Designing a minibinder against a DUF550 domain-containing protein

The target is a DUF550 domain-containing protein from Pseudomonadota.

Target sequence: MPSEVWPRLTSGTPFDFHAHLVRQAKFSRNTFGPGRRTQGVSDHIRKELAEIAEAPDDLEEWIDVVILALDGAWRTGASPEQIIATLKAKQAKNEARTWPDWRTADPNKAIEHSKETAP

Starting binder sequence: SYEANRRYLDLLGEVIGLAYAAAPDNPKIQAILAEFEAFVEQFDRRHEEDPSYELDEKAFDYLDGLMSAILKASAAQ

The predicted pose of the binder on its target:
């Protein structure tokens, strides 16, 4: 047995999400065709949500939903740049808002942002 | 915080700016950009006057409307 630590994967080029989006849209257009495909993509996401419920620790099922959501996104006509910019903006909005303390929320339901209410 | 608000405004500005760059003659996009720029100018001015000033939920709802409108206008070409 080698006395050295197993070779580590060499740090390679950082993941290029923009190139990934370009590649996925090209593959999807060539394989599944152009157009919105909103119902087909949505129906497939619904199936994957059922798979997640059956195997919530299965990372592959969660990633299938990510891939399907990105398929729907390019089909809106958004460029890779616009998809990335919108993703960042939506996350920044969530970080800027006030959320209820998760320790007091029902863990089986979506957590909603806090809403200021006048008396 | 101010920093979180500013980060969100900067990134929303990128979304709007990309739409504008793709269709600079689109009057709906021009109007949305103008509204957004006016909002940011007022936000910065109010923060200078009151460092504790931050976006409230009315502001977030307004900004949500701008993002929705700009993405819809971009999709319509």
């Amino acid at each position: 047995m080698p006395s050295e630590v197993w070779p580590r994967l060499t740090s390679g080029t950082p993941f290029d999400f923009h190139a990934h989006l370009v590649r996925q849209a090209k593959f999807s257009r060539n394989t599944f065709g152009p157009g919105r495909r909103t119902q087909g993509v949505s129906d497939h996401i619904r199936k994957e949500l059922a798979e997640i419920a059956e195997a919530p620790d299965d990372l592959e099922e969660w990633i299938d939903v990510v891939i399907l959501a990105l398929d729907g996104a390019w089909r809106t006509g958004a460029s890779p740049e616009q998809i990335i910019a919108t993703l960042k903006a939506k996350q920044a909005k969530n970080e800027a808002r006030t959320w209820p303390d998760w320790r007091t929320a029902d863990p089986n339901k979506a957590i909603e942002h806090s809403k200021e209410t006048a008396p | 915080s101010y920093e979180a608000n500013r980060r969100y405004l900067d990134l929303l500005g990128e979304v709007i700016g990309l739409a504008y760059a793709a269709a600079p003659d689109n009057p709906k996009i021009q109007a949305i950009l103008a509204e957004f720029e006016a909002f940011v100018e007022q936000f910065d001015r109010r923060h200078e006057e009151d460092p504790s000033y931050e976006l409230d939920e009315k502001a977030f709802d307004y900004l949500d409307g701008l993002m929705s409108a700009i993405l819809k206008a971009s999709a319509a070409q």

Every structure and every change in binding described here is a computed prediction, not a measurement.

What happens if the starting binder has glutamine in place of Leu18 and asparagine in place of Asp64?

Prediction: Predicted affinity decreases sharply, and no reliable complex emerges. Originally, Leu18 on the binder's first helix rests against target Glu81 and Gln82, while Asp64 on its third helix forms a salt bridge with target Lys93. The design gives up both a hydrophobic side chain and a negative charge, and either loss could be responsible.

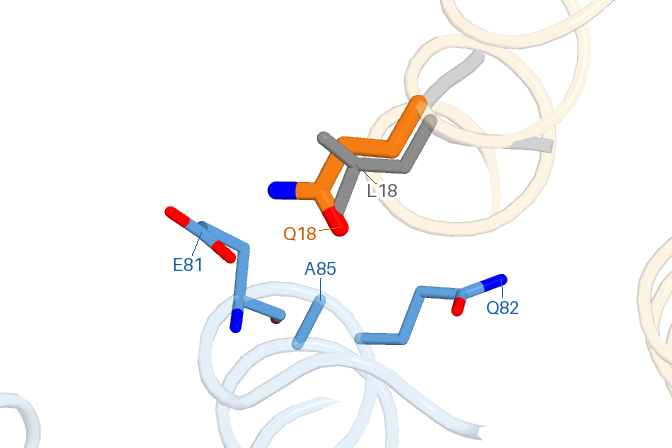
Glutamine in place of Leu18 near target Glu81, Gln82 and Ala85, with the old side chain gray, the new one orange and target residues blue. In every panel, a dashed line is a polar contact in that particular model; some don't hold up in repeat predictions, and the text doesn't count them.

What about glutamine in place of both Tyr8 and Leu11, lysine in place of Glu14 and tyrosine in place of Ser74?

Prediction: There is a large decrease in predicted affinity, with the binder's placement left uncertain. Tyr8 and Leu11 on the first helix normally cover target Lys88, Ala89, Ala92 and Lys93, while Ser74 only grazes target Gln82. Glu14 pairs with target Lys88, so lysine may turn attraction into repulsion. The starting binder remains the current lead.

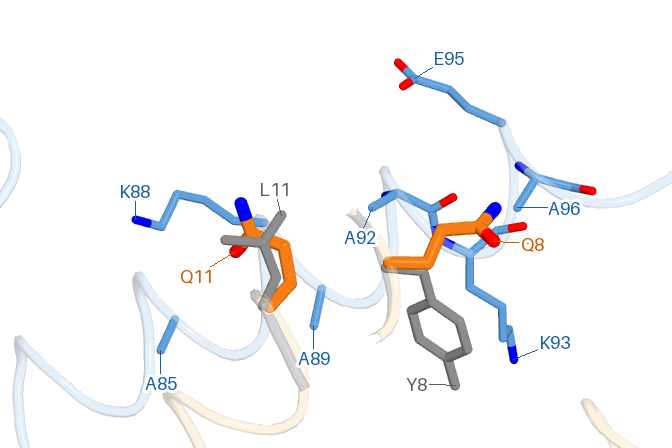
Glutamine in place of Tyr8 and Leu11, laid onto the earlier design's pose near target Lys88, Ala89, Ala92 and Lys93.

How does the binder fare with leucine in place of Ala4, lysine in place of Leu33, asparagine in place of Asp50 and alanine in place of Lys58?

Prediction: Predicted affinity increases, and all four substitutions pass into the current lead. On the first helix, Ala4 meets target Ala96, whereas the longer leucine also reaches Glu95. The other three positions make no lasting target contact. Elsewhere, binder Ser74 takes over from the Val15 backbone in hydrogen bonding to target Gln82, and binder Glu57 loses a hydrogen bond to target His113. The added packing may help, but its share cannot be separated.

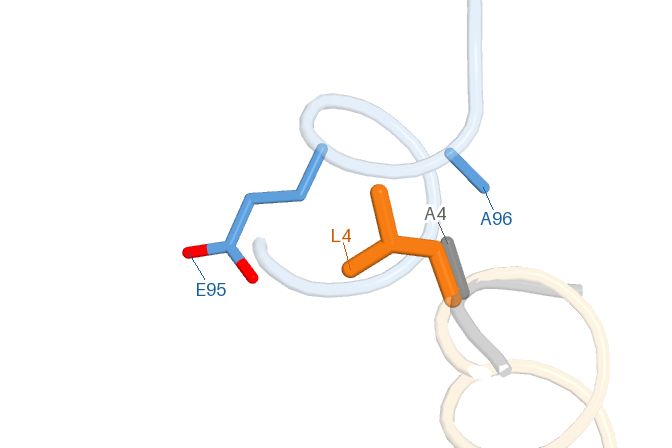
Leucine in place of Ala4, beside target Glu95 and Ala96.

What follows from phenylalanine in place of Tyr8, proline in place of Glu14, aspartate in place of Phe60 and glutamine in place of Leu71?

Prediction: Predicted affinity falls steeply, and the complex cannot be modelled with confidence. In the current lead, Phe60 on the third helix lies against target Lys93, Ala96 and Arg97, and Leu71 brushes target Thr86. Aspartate lacks Phe60's broad nonpolar face, while proline removes the Glu14 salt bridge and may distort the first helix. These changes obscure any effect at position 8.

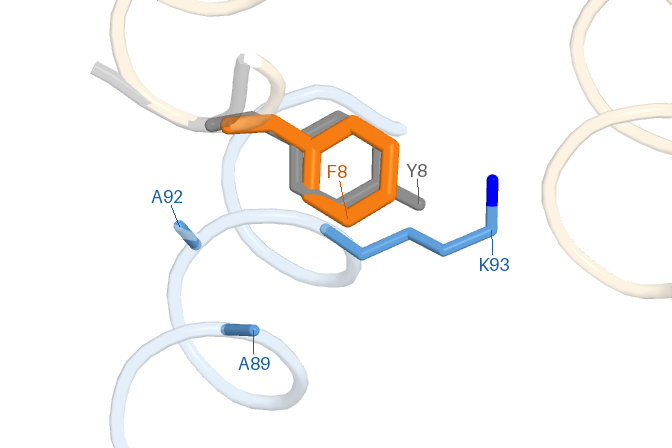
Phenylalanine in place of Tyr8, with target Ala89, Ala92 and Lys93.

What does glutamate in place of Leu11 do by itself?

Prediction: Predicted affinity is essentially unchanged, so the current lead keeps leucine. Glutamate preserves the packing against target Lys88 and Ala89, reaches Ala92 and adds a salt bridge to Lys88. However, binder Tyr8 loses target Ala89, and the hydrogen bond to target Gln82 returns from binder Ser74 to Val15. The gains may be offset by these shifts or by the cost of partly burying a charge.

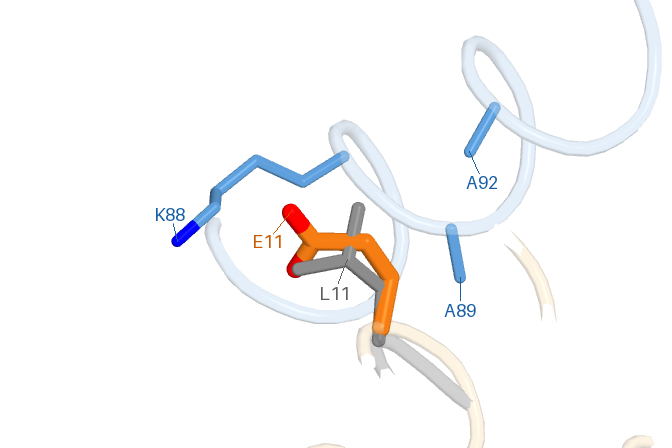
Glutamate in place of Leu11, among target Lys88, Ala89 and Ala92.

And isoleucine in place of Leu18?

Prediction: This substitution increases predicted affinity and joins the current lead. Isoleucine meets the same target residues as leucine, Glu81 and Gln82. Nearby, binder Leu71 now packs against target Gln82, whose hydrogen bond moves from binder Ser74 to the Val15 backbone. Isoleucine is the same size as leucine but branches closer to the backbone, which suggests a better fit of shape.

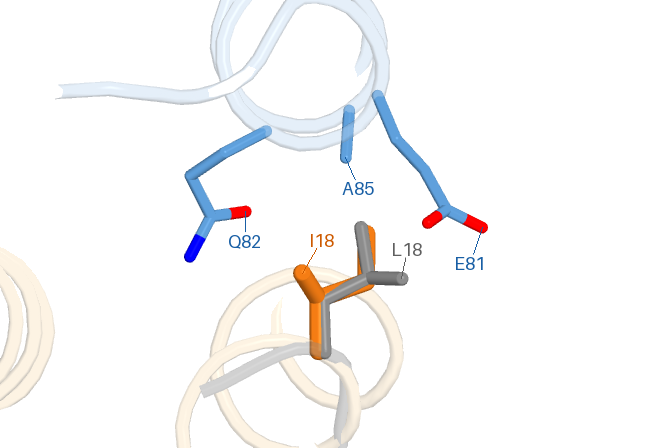
Isoleucine in place of Leu18, near target Glu81, Gln82 and Ala85.

Where do serine in place of Leu4 and glutamine in place of Tyr8 take the design?

Prediction: Predicted affinity decreases greatly, and no dependable binding arrangement is found. Leu4 had covered target Glu95 and Ala96, and Tyr8 target Ala89, Ala92 and Lys93. Alanines and the carbon stem of a lysine offer a mostly nonpolar surface, which smaller polar side chains probably cover poorly.

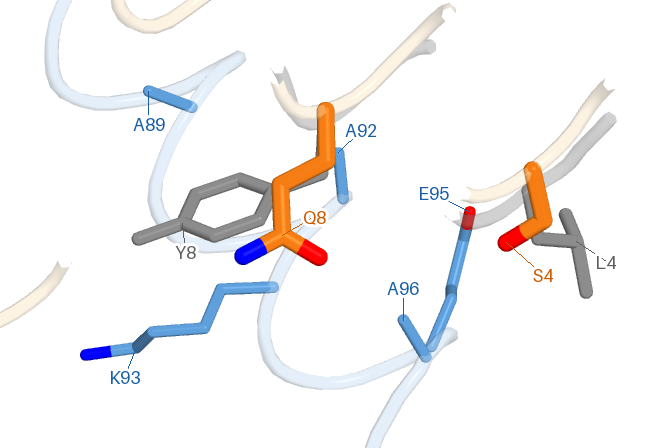
Serine in place of Leu4 and glutamine in place of Tyr8, along target Ala89, Ala92, Lys93, Glu95 and Ala96.

What comes of lysine in place of Leu4, tryptophan in place of Ile18, and tyrosine in place of both Glu57 and Phe60?

Prediction: A large drop in predicted affinity follows, and the new contacts cannot be assigned. Glu57 on the third helix had formed a salt bridge with target Arg97, which tyrosine cannot replace. Tryptophan may crowd position 18, and positions 4 and 60 both receive polar groups where nonpolar side chains had packed. No single cause is isolated.

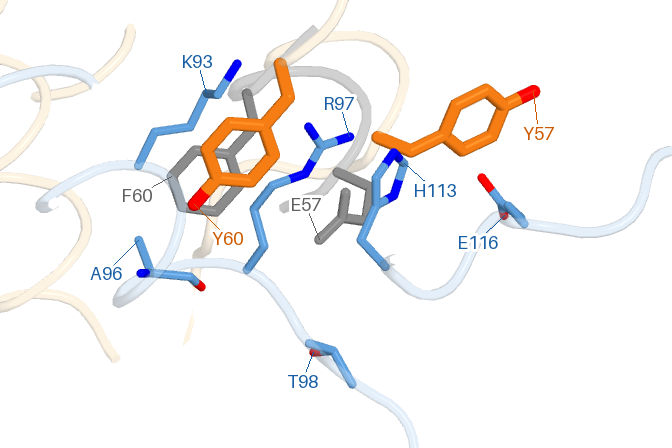
Tyrosine in place of Glu57 and Phe60, near target Lys93, Ala96, Arg97 and His113.

What if glutamate in place of Leu11 comes with glutamate in place of both Lys28 and Tyr62, and asparagine in place of Arg46?

Prediction: Predicted affinity holds about level, and the current lead stands. Glu11 again bridges to target Lys88 and reaches Ala92, while the other three positions have no persistent target contact. Binder Arg7 gains a salt bridge to target Glu95, and binder Asp64 loses its packing against target Lys93. Extra salt bridges evidently need not raise predicted affinity.

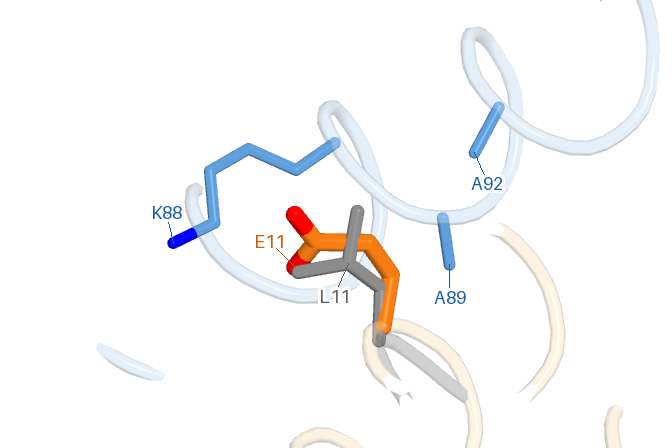
Glutamate in place of Leu11, shown with target Lys88, Ala89 and Ala92.

How does the interface respond to phenylalanine in place of Ala19?

Prediction: Predicted affinity decreases sharply. Ala19 on the first helix only skims target Gln82, and the ring makes fuller contact with it. Yet binder Val15 loses its hydrogen bond to that residue, and binder Asp64 and Met67 lose their packing against target Lys93 and Lys90. The bulky ring probably disturbs how the helices sit on the target.

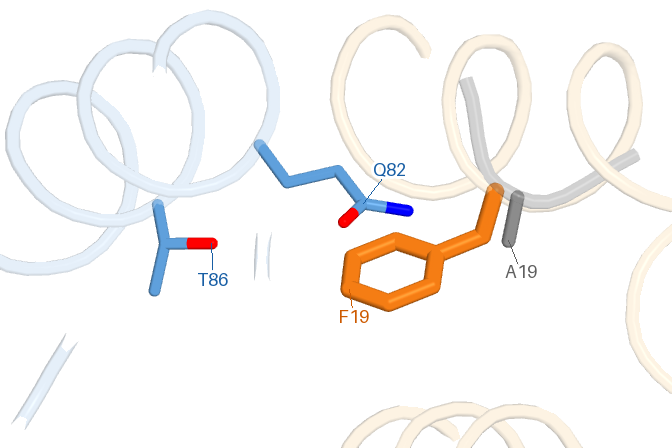
Phenylalanine in place of Ala19, beside target Gln82 and Thr86.

What is the effect of methionine in place of Leu12 and glycine in place of Ala75?

Prediction: The pair decreases predicted affinity. Position 12 on the first helix still just touches target Ala89, and position 75 on the third stays lightly against target Thr76, now also Gly77. Binder Asp64 and Met67 again lose their packing. Glycine may loosen the third helix, though the local contacts explain little.

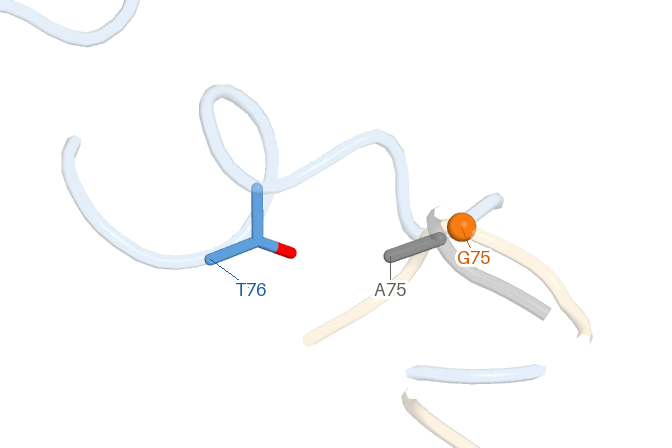
Glycine in place of Ala75, next to target Thr76.

What about histidine in place of Leu12, isoleucine in place of Glu14, proline in place of Glu57 and methionine in place of Ala75?

Prediction: Predicted affinity is far lower, and the binder finds no convincing position. Leu12 and Ala75 had only marginal contacts, but the two glutamates had paired with target Lys88 and Arg97. Losing both salt bridges while putting proline into a helix is a plausible explanation.

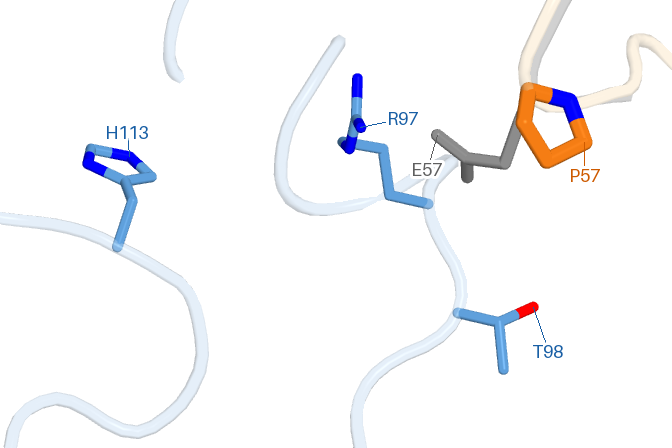
Proline in place of Glu57, near target Arg97, Thr98 and His113.

How do phenylalanine in place of Tyr8 and leucine in place of Val15 compare with the current lead?

Prediction: Together they decrease predicted affinity. Phe8 keeps target Ala92 and Lys93 but loses Ala89. Leu15 still meets target Ala85 but lacks the backbone hydrogen bond to target Gln82, against which binder Ile18 and Leu71 also stop packing. Either the missing hydroxyl or the longer side chain at position 15 could shift the first helix.

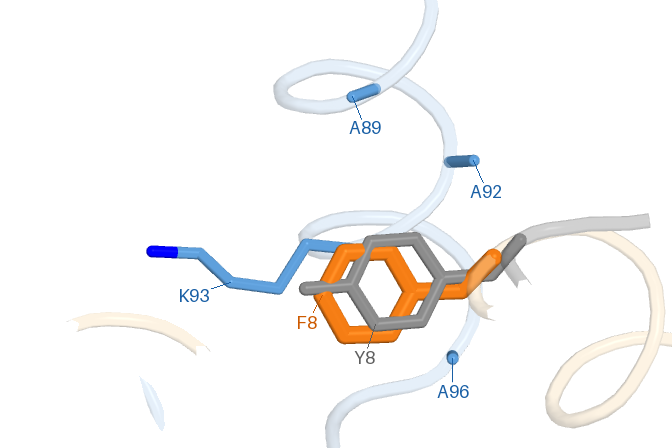
Phenylalanine in place of Tyr8, with target Ala89, Ala92, Lys93 and Ala96.

What happens with threonine in place of Ala19 and leucine in place of Met67?

Prediction: Predicted affinity increases, making this design the current lead. Thr19 hydrogen bonds to target Gln82, as does binder Ser74, while binder Val15 loses its bond and Ile18 its packing there. Leu67 only brushes target Thr86 and Lys90, where methionine had packed against Lys90, and binder Asp64 loses packing but keeps its salt bridge. A small polar side chain may suit Gln82 better than alanine or a bulky ring, although neither substitution is tested alone.

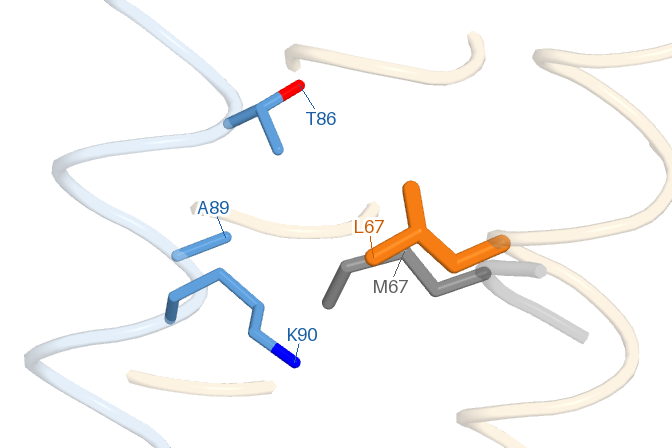
Leucine in place of Met67, near target Thr86, Ala89 and Lys90.

What results from phenylalanine in place of both Leu4 and Leu55, alanine in place of Ile18 and glutamate in place of Leu71?

Prediction: The design shows a large decrease in predicted affinity and yields no trustworthy complex. Alanine probably shortens Ile18's reach to target Glu81, and glutamate puts a charge where Leu71 had lightly met target Gln82 and Thr86. The ring at position 4 may fit differently against target Glu95 and Ala96, while Leu55 lies in a loop without regular target contact.

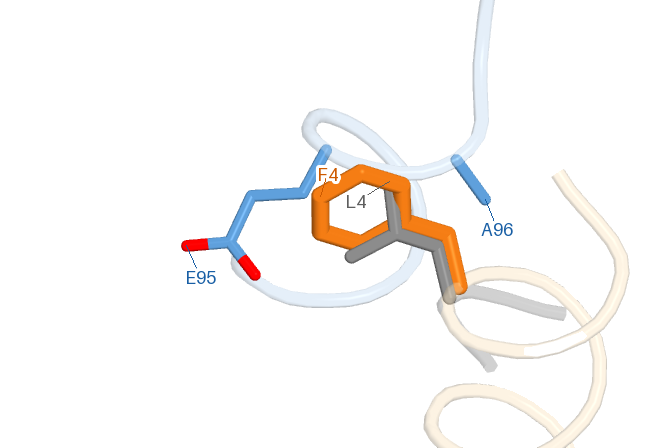
Phenylalanine in place of Leu4, beside target Glu95 and Ala96.

And what does aspartate in place of Asn5 do?

Prediction: Predicted affinity decreases, so the current lead keeps asparagine. Both side chains on the first helix make only glancing contact with target Ala96, so the contacts do not explain the result.

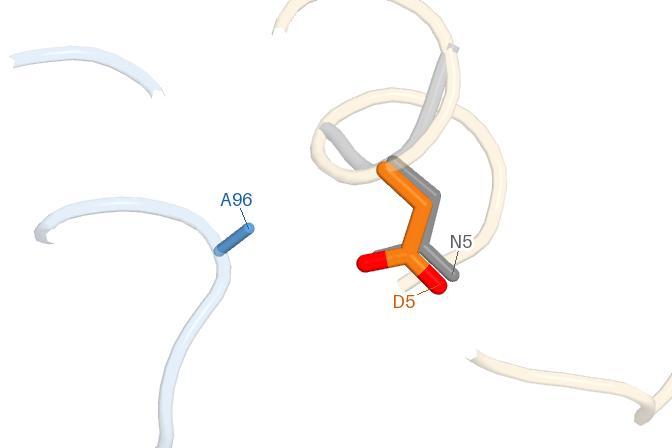
Aspartate in place of Asn5, next to target Ala96.

The best design overall carries Leu4, Ile18, Thr19, Lys33, Asn50, Ala58 and Leu67. Its predicted affinity is far above that of the starting binder, and its interface is modelled with confidence.

Final binder sequence: SYELNRRYLDLLGEVIGITYAAAPDNPKIQAIKAEFEAFVEQFDRRHEENPSYELDEAAFDYLDGLLSAILKASAAQ

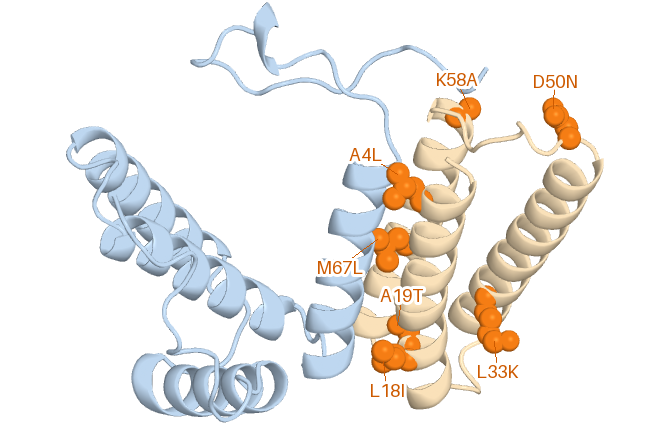
The whole final complex, with the target pale blue, the binder pale orange and side chains that differ from the start as orange spheres.

What, then, does this target want from a binder? The predictions favor a largely nonpolar face on the first helix: Leu4 against target Glu95 and Ala96, Tyr8 across target Ala89, Ala92 and Lys93, Val15 against target Ala85 and Thr86, and Ile18 against target Glu81. Only isoleucine's advantage is shown by a substitution made alone. Position 11 accepts leucine or glutamate, and on the third helix Phe60 supplies a ring against target Lys93, Ala96 and Arg97.

Around this face, the favored designs keep acidic side chains at binder positions 14, 57 and 64, paired with target Lys88, Arg97 and Lys93 respectively. The best also offers target Gln82 two small hydrogen-bonding partners, Thr19 and Ser74. The predictions disfavor a bulky ring at position 19 and aspartate at position 5. On the less direct evidence of combined substitutions, they also argue against proline or glycine in the contacting helices, against removing those acidic partners, and against small polar replacements at positions 4, 8, 18 and 60.